# Mutating a minibinder against a Bacillota cupin

The target was a cupin type-2 domain-containing protein from Bacillota.

Target sequence: MAITRHERISAENRFGGSGTIHIEKLLGPAELDGKCAMYARVTIPPHASMGLHRHEGNTETYHILSGRARYNDNGTEVEIGPGTTTFCGDGEAHAIENISDNEDLVFMALVINK

Starting minibinder: SRSLRSAERRLLRFLERAGVDDASRERFIRIFNRLLARLTEGEESSAEVFDDLLTILEQFSVQYDFSDEDADEFEAIARQALRELQAA

A model of the two together, with the target as the first chain:
């Protein structure tokens, strides 16, 4: 079946970040087929964040759909917006914060297993 | 020849009960052992390795829908693994 229903999870202070973020897992284990750990749409309300965390045995890509973010790439911060794709490799660390006062940050997240 | 440590056997049983597929269980165990090796190789302190393991738990909890009881069990396994390494 090509049309899926997905589960939404709310996470408070994820990886030591601020506020509550929302993760909509778009594919279940059967669709992921052991190739990826997660394909999700993430919503981060104004000034909420995910803290710095390291990936081990997998990689993570964000693709920004809307909003403005401060992205931490292994300790170096950069501001990013819609159309930007980030890649956090195996053994690398990243964080992301919504720096908008009044707009949600929305991005796709893809976790690929190594 | 090598044998599984008590904490690693407990981890295997935990992953099976939590419904983690075979390939993901093998991957998780390799990650778990790699993080523990940072302690024995002198790259990180016991406290730093524990924090790394909890970060991995936080990732996997969303990926595999771990309950609060699952998270508590993993934390206990991580503490046991670190105790076993210090006793050796």
């Amino acid at each position: 079946m090509a049309i899926t229903r997905h589960e939404r999870i709310s996470a408070e202070n994820r990886f030591g970040g601020s506020g509550t973020i929302h993760i909509e897992k778009l594919l279940g284990p059967a669709e992921l087929d052991g190739k990826c750990a997660m394909y999700a749409r993430v919503t981060i309300p104004p000034h909420a964040s995910m803290g710095l965390h390291r990936h081990e045995g997998n990689t993570e890509t964000y693709h920004i759909l809307s909003g403005r973010a401060r992205y931490n790439d292994n300790g170096t911060e950069v501001e990013i917006g819609p159309g930007t794709t980030t890649f956090c490799g195996d053994g690398e660390a990243h964080a992301i914060e919504n720096i908008s006062d009044n707009e949600d940050l929305v991005f796709m997240a893809l976790v690929i297993n190594k | 020849s090598r044998s599984l440590r008590s904490a690693e056997r407990r981890l295997l049983r935990f992953l099976e009960r939590a419904g983690v597929d075979d390939a993901s269980r093998e991957r998780f165990i390799r990650i778990f052992n790699r993080l523990l090796a940072r302690l024995t190789e002198g790259e990180e302190s016991s406290a730093e390795v524990f924090d790394d393991l909890l970060t991995i738990l936080e990732q996997f909890s969303v990926q595999y829908d771990f309950s609060d009881e699952d998270a508590d069990e993993f934390e206990a396994i991580a503490r046991q693994a670190l105790r076993e390494l210090q006793a050796a």

All structures and binding effects described here were predicted by computer, not measured.

## Round 1: T55N/Q63E/Q80E

In the model, T55N/Q63E/Q80E made the binder stickier toward the target. Binder position 55 traded packing against target Phe15 for a hydrogen bond to the target's Arg54 backbone. Binder Glu63 kept glutamine's contact with target Ala37, added Met38, and hydrogen-bonded through its backbone to target Lys25, whose positive charge may favor a nearby acid. Binder position 80 stayed off the interface. All three mutations entered the working design, their separate contributions unknown.

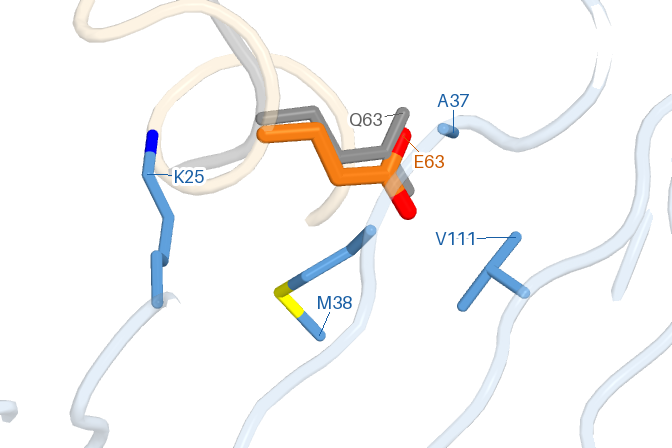
Q63E near target Lys25, Ala37 and Met38, with the old side chain gray, the new one orange and target residues blue. Dashes in these pictures mark polar contacts in a single prediction; the text follows the consensus of the predictions, so the two can differ.

## Round 2: L15F/Q59M/F74L/E75K

The predicted outcome of L15F/Q59M/F74L/E75K was improved engagement, and all four were kept. Only binder position 59, in helix 3, steadily touched the target. Methionine gave up glutamine's hydrogen bond to the target's Arg54 backbone but lay against His53 and His55 as well as Phe15, rings that plausibly suit a flexible, nonpolar chain. Binder Asp52 gained a salt bridge to target Arg54, while binder Arg27 and Asn55 lost hydrogen bonds.

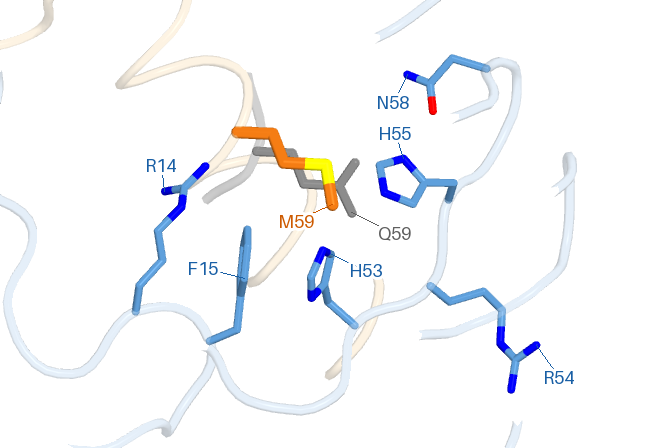
Q59M beside target Phe15, His53, Arg54 and His55.

## Round 3: D52E

D52E deserved a look because it greatly impaired predicted binding. Binder Asp52 had paired with target Arg54 while sitting near the like-charged target Glu56. With glutamate, the binder could not be placed reliably. The charge was unchanged, so the extra length may have been the problem.

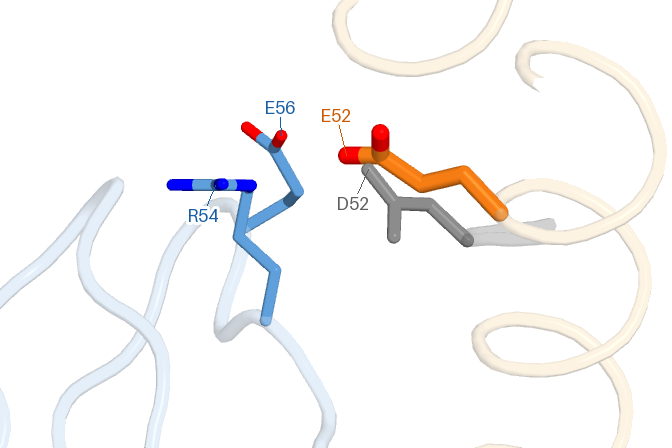
D52E with target Arg54 and Glu56.

## Round 4: L35I/V62L/E63Q/D65S

Computationally, the binder carrying L35I/V62L/E63Q/D65S bound far less favorably than the working design. Binder Ile35 and Gln63 preserved the earlier contacts, and Leu62 added packing against target Ile9, Ile23 and Lys25. However, binder Ser65 replaced a salt bridge to target Lys25 with hydrogen bonds, and binder Asp52 let go of target Arg54. The lost charge pairs may have outweighed the added packing.

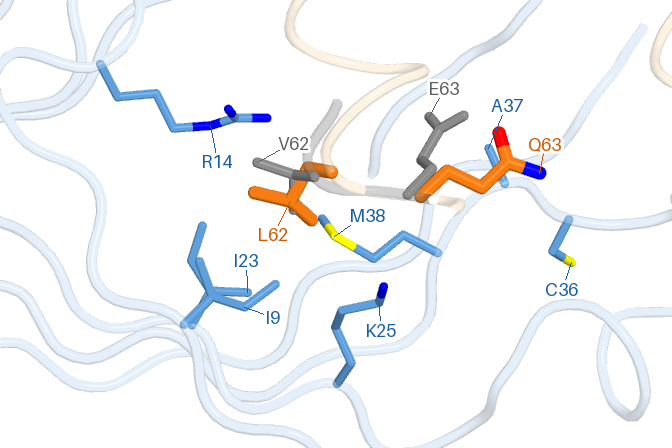
V62L/E63Q near target Ile9, Ile23, Lys25 and Ala37.

## Round 5: I31H

Carrying I31H, the binder was expected to be much weaker than the working design. In helix 2, Ile31 had rested against target Glu56, and histidine added hydrogen bonds to that residue. But binder Leu35 and Ile56 lost touch with it, and binder Asp52 lost its salt bridge, suggesting that the ring disturbed its neighbors.

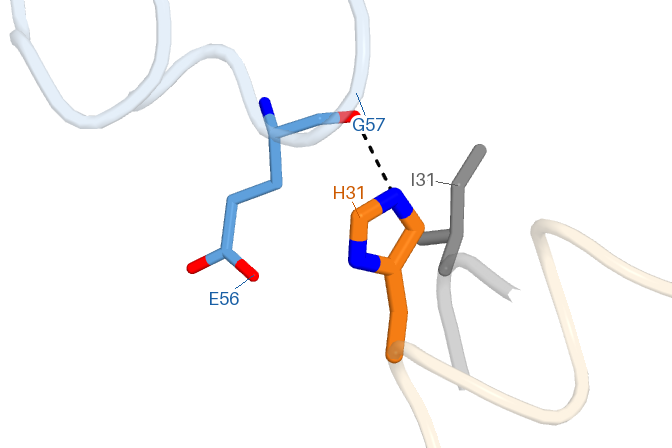
I31H beside target Glu56 and Gly57.

## Round 6: D52S/N55Q/E58W/E63Q

As modelled, D52S/N55Q/E58W/E63Q left the binder less sticky. Binder Ser52 and Trp58 gave up salt bridges to target Arg54 and Arg14, respectively, although the tryptophan reached target Ile23. Binder Gln55 lost target His53, while binder Gln63 hydrogen-bonded to target Asn113 instead of Lys25. The binder shifted, taking its Met59 away from the aromatic rings, and the new contacts apparently did not compensate.

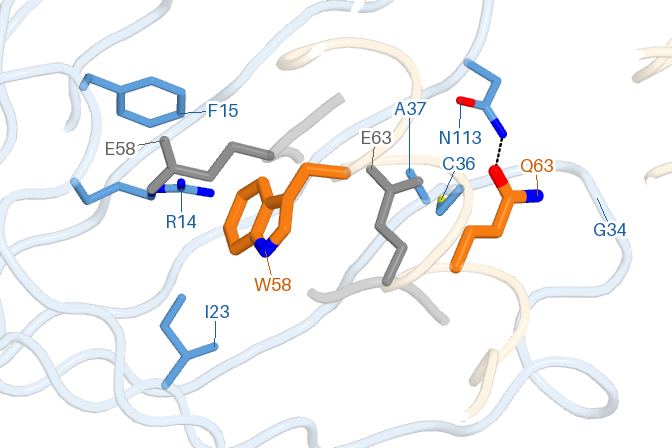
E58W/E63Q with target Arg14, Phe15, Ile23, Ala37 and Asn113.

## Round 7: I56L

The computed result of I56L was a loss of engagement. Binder Ile56, in helix 3, had leaned on target Glu56, whereas leucine found no lasting partner. The two side chains are isomers, so the position of the branch probably mattered.

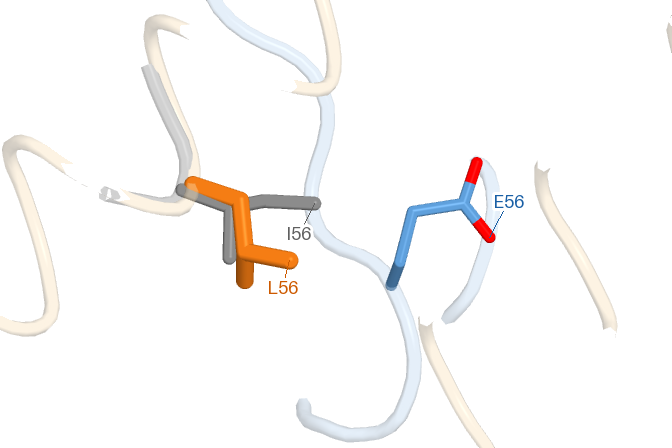
Binder mutation I56L near target Glu56.

## Round 8: R38I/V62R/Y64P

R38I/V62R/Y64P was notable for sharply reducing predicted binding. No dependable complex emerged. Isoleucine could not reproduce binder Arg38's salt bridge to target Glu56, binder Arg62 would bring positive charge near target Lys25, and proline could distort the end of helix 3. Any of these might have contributed.

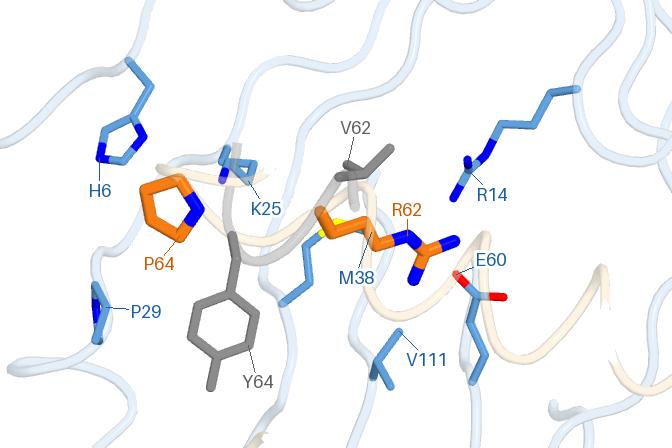
V62R/Y64P overlaid on the earlier pose, near target Arg14, Lys25, Pro29 and Met38.

## Round 9: R34E/N55P/E58N/E63A

With R34E/N55P/E58N/E63A, computed binding compared very unfavorably with the working design, and the binder's placement was uncertain. Binder Arg34 had bridged target Glu56 and Asp90, acids likely to repel glutamate. The set also removed the charge that paired with target Arg14, trimmed the side chain facing target Ala37, and put a proline inside helix 3.

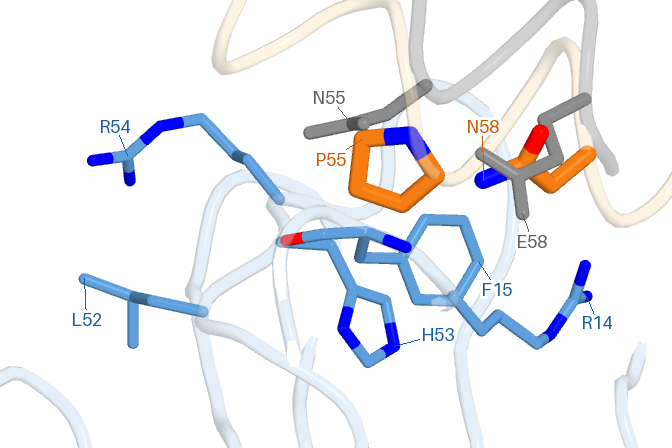
N55P/E58N laid onto the earlier pose, beside target Arg14, Phe15 and His53.

## Round 10: R27L

Carrying R27L, the binder was predicted to be far weaker. Its Arg27, in helix 2, had lain against target Asn113, and the leucine variant had no trustworthy docked arrangement. A long polar side chain may suit this spot, but that modest contact did not explain so large an effect.

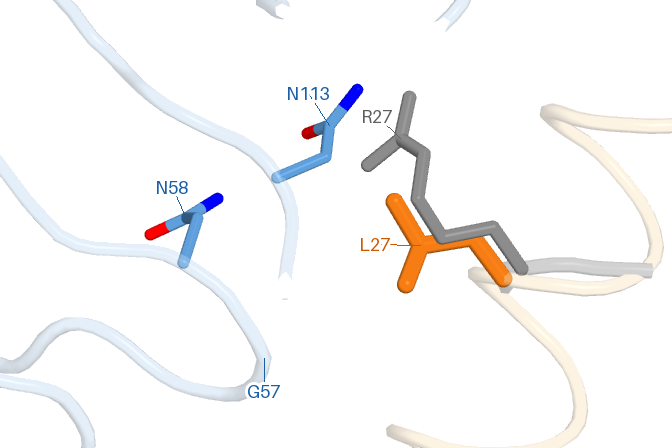
R27L superimposed on the earlier pose, with target Gly57, Asn58 and Asn113.

## Round 11: D52T/E58N/M59R

In the prediction, D52T/E58N/M59R rendered the binder much less sticky, with no clear binding position. It removed the acids paired with target Arg54 and Arg14 and put a positive charge where binder Met59 had met the rings. Together, these changes probably clashed with the target's arginines in charge.

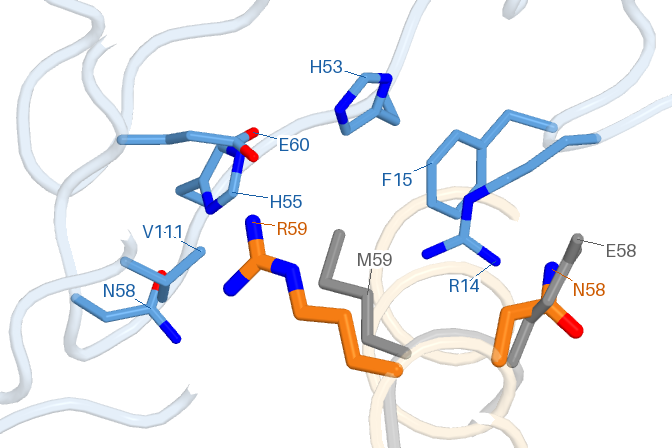
E58N/M59R overlaid on the earlier pose, near target Arg14, Phe15, His53 and His55.

## Round 12: Y64F

The modelled effect of Y64F on engagement was an improvement, and it joined the working design. The mutation removed a hydroxyl at the end of binder helix 3 while keeping the ring. Both residues only grazed target Lys25, so the contacts left the gain unexplained.

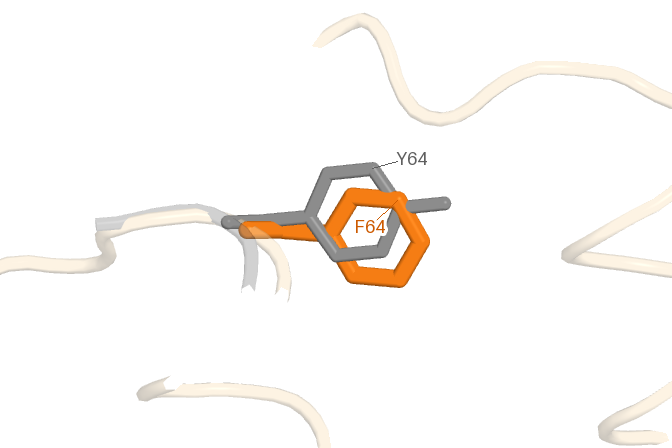
Y64F, with no target residue close enough to draw.

## Round 13: N55F

N55F merited attention because it severely impaired computed binding. Binder Asn55 had nestled against target Phe15 and His53. Although aromatic rings often pack well together, phenylalanine gave no reliable complex, perhaps because it was too bulky here.

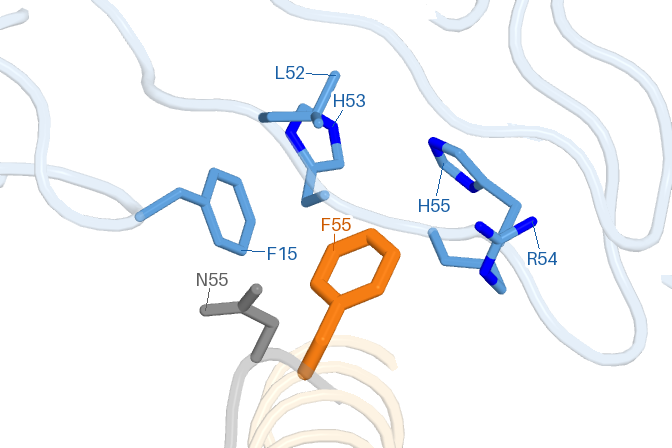
N55F near target Phe15, Leu52 and His53.

## Round 14: I56E

By computation, the I56E binder bound less favorably than the working design. The new glutamate exchanged packing against target Glu56 for a hydrogen bond to its backbone, and binder Met59 lost target His53. Binder Phe64 reached target Pro29, but lost packing and neighboring acids may have cost more.

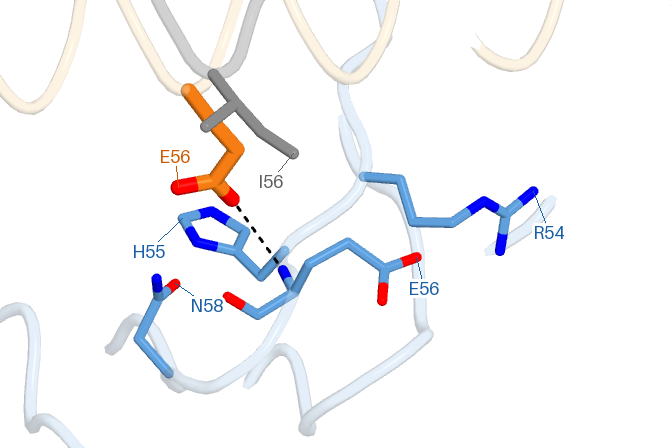
Binder mutation I56E beside target Arg54, His55 and Glu56.

## Round 15: R27N/R34T/D52W

With R27N/R34T/D52W, the binder was expected to hold far more weakly, and its position was unresolved. Binder Thr34 and Trp52 lacked the charges that had paired with target Glu56, Asp90 and Arg54, while R27N shortened the side chain facing target Asn113. The missing salt bridges were a plausible cause.

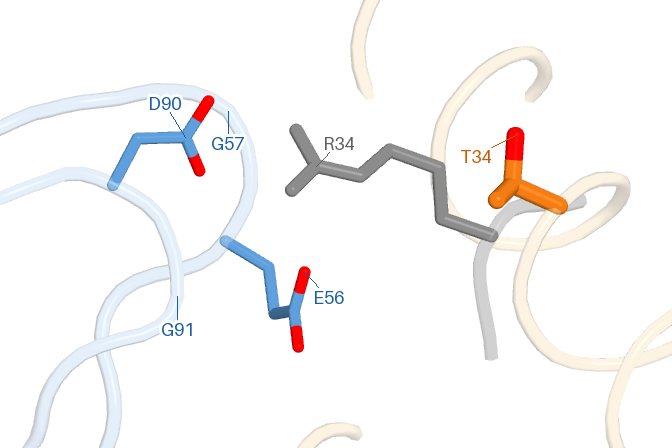
R34T laid onto the earlier pose, near target Glu56 and Asp90.

## Round 16: R27E/E58D/M59L/E63Q

R27E/E58D/M59L/E63Q made the modelled binder far less sticky, leaving no credible bound structure. The charge reversal near target Asn113 was the most drastic change. Yet binder Asp58 might also have fallen short of target Arg14, and branched Leu59 might have fitted the target's rings poorly. Neither effect could be separated from neutralizing binder Glu63.

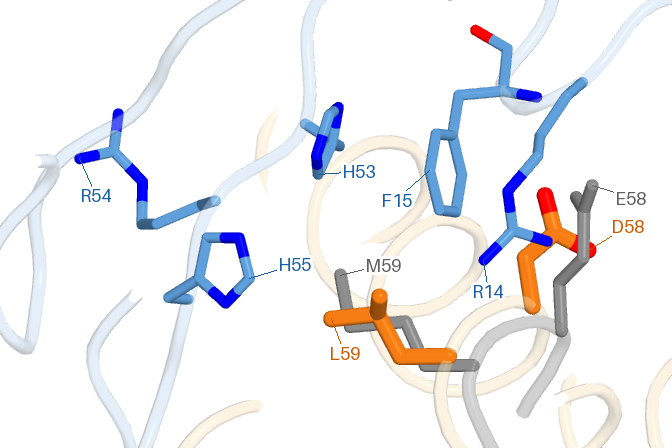
E58D/M59L superimposed on the earlier pose, with target Arg14, Phe15, His53 and His55.

## Round 17: R30V/L35Y/D65E

The predicted consequence of R30V/L35Y/D65E was a large loss of engagement. Binder Val30 no longer brushed target Lys114, and binder Tyr35 still met target Glu56. Binder Glu65 kept the salt bridge to target Lys25 but pressed against target Pro29 and Glu7, the latter possibly repelling it. Binder Asn55 and Glu58 also lost packing against target His53 and Arg14, respectively.

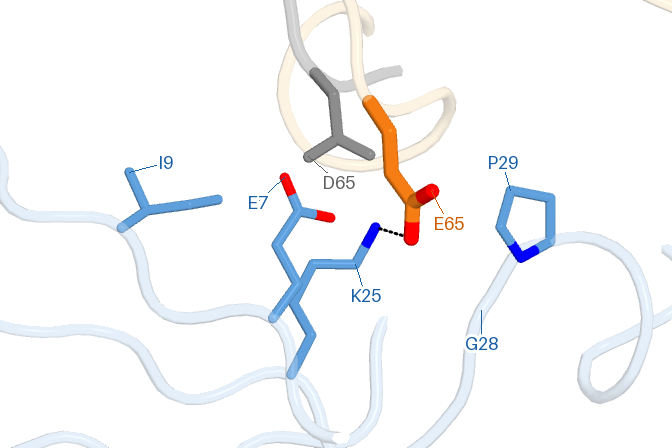
D65E near target Glu7, Lys25 and Pro29.

## The resulting design

The best design carried T55N/Q63E/Q80E, L15F/Q59M/F74L/E75K and Y64F. Its interface was modelled with confidence, and it was predicted to bind far better than the start.

Final sequence: SRSLRSAERRLLRFFERAGVDDASRERFIRIFNRLLARLTEGEESSAEVFDDLLNILEMFSVEFDFSDEDADELKAIAREALRELQAA

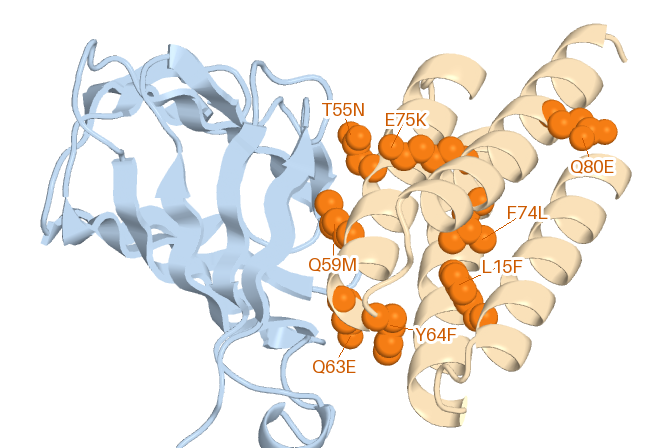
The whole final complex, with the target pale blue, the binder pale orange and side chains that differ from the start as orange spheres.

## What this target wants from a binder

The predictions favored complementary charges around close packing. On the binder, Arg34 and Arg38 faced target Glu56, with Arg34 also reaching target Asp90. Binder acids Asp52, Glu58 and Asp65 paired with target Arg54, Arg14 and Lys25, respectively. Of these, only position 52 was tested alone, and it strongly preferred aspartate to glutamate.

For packing, the models favored binder Met59 and a compact Asn55 against the target's Phe15 and histidines, and aliphatic Ile31, Leu35 and Ile56 around target Glu56. They also favored binder Arg27 beside target Asn113, binder Val62 and Glu63 offering their backbones to target Lys25, and phenylalanine at binder position 64.

The predictions argued against bulk at binder position 55, polar replacements at 31 and 56, and leucine at 27 or 56. Combinations that removed salt bridges or put proline in helix 3 also fared poorly. New contacts were no guarantee of stronger predicted binding, especially when established ones disappeared with them.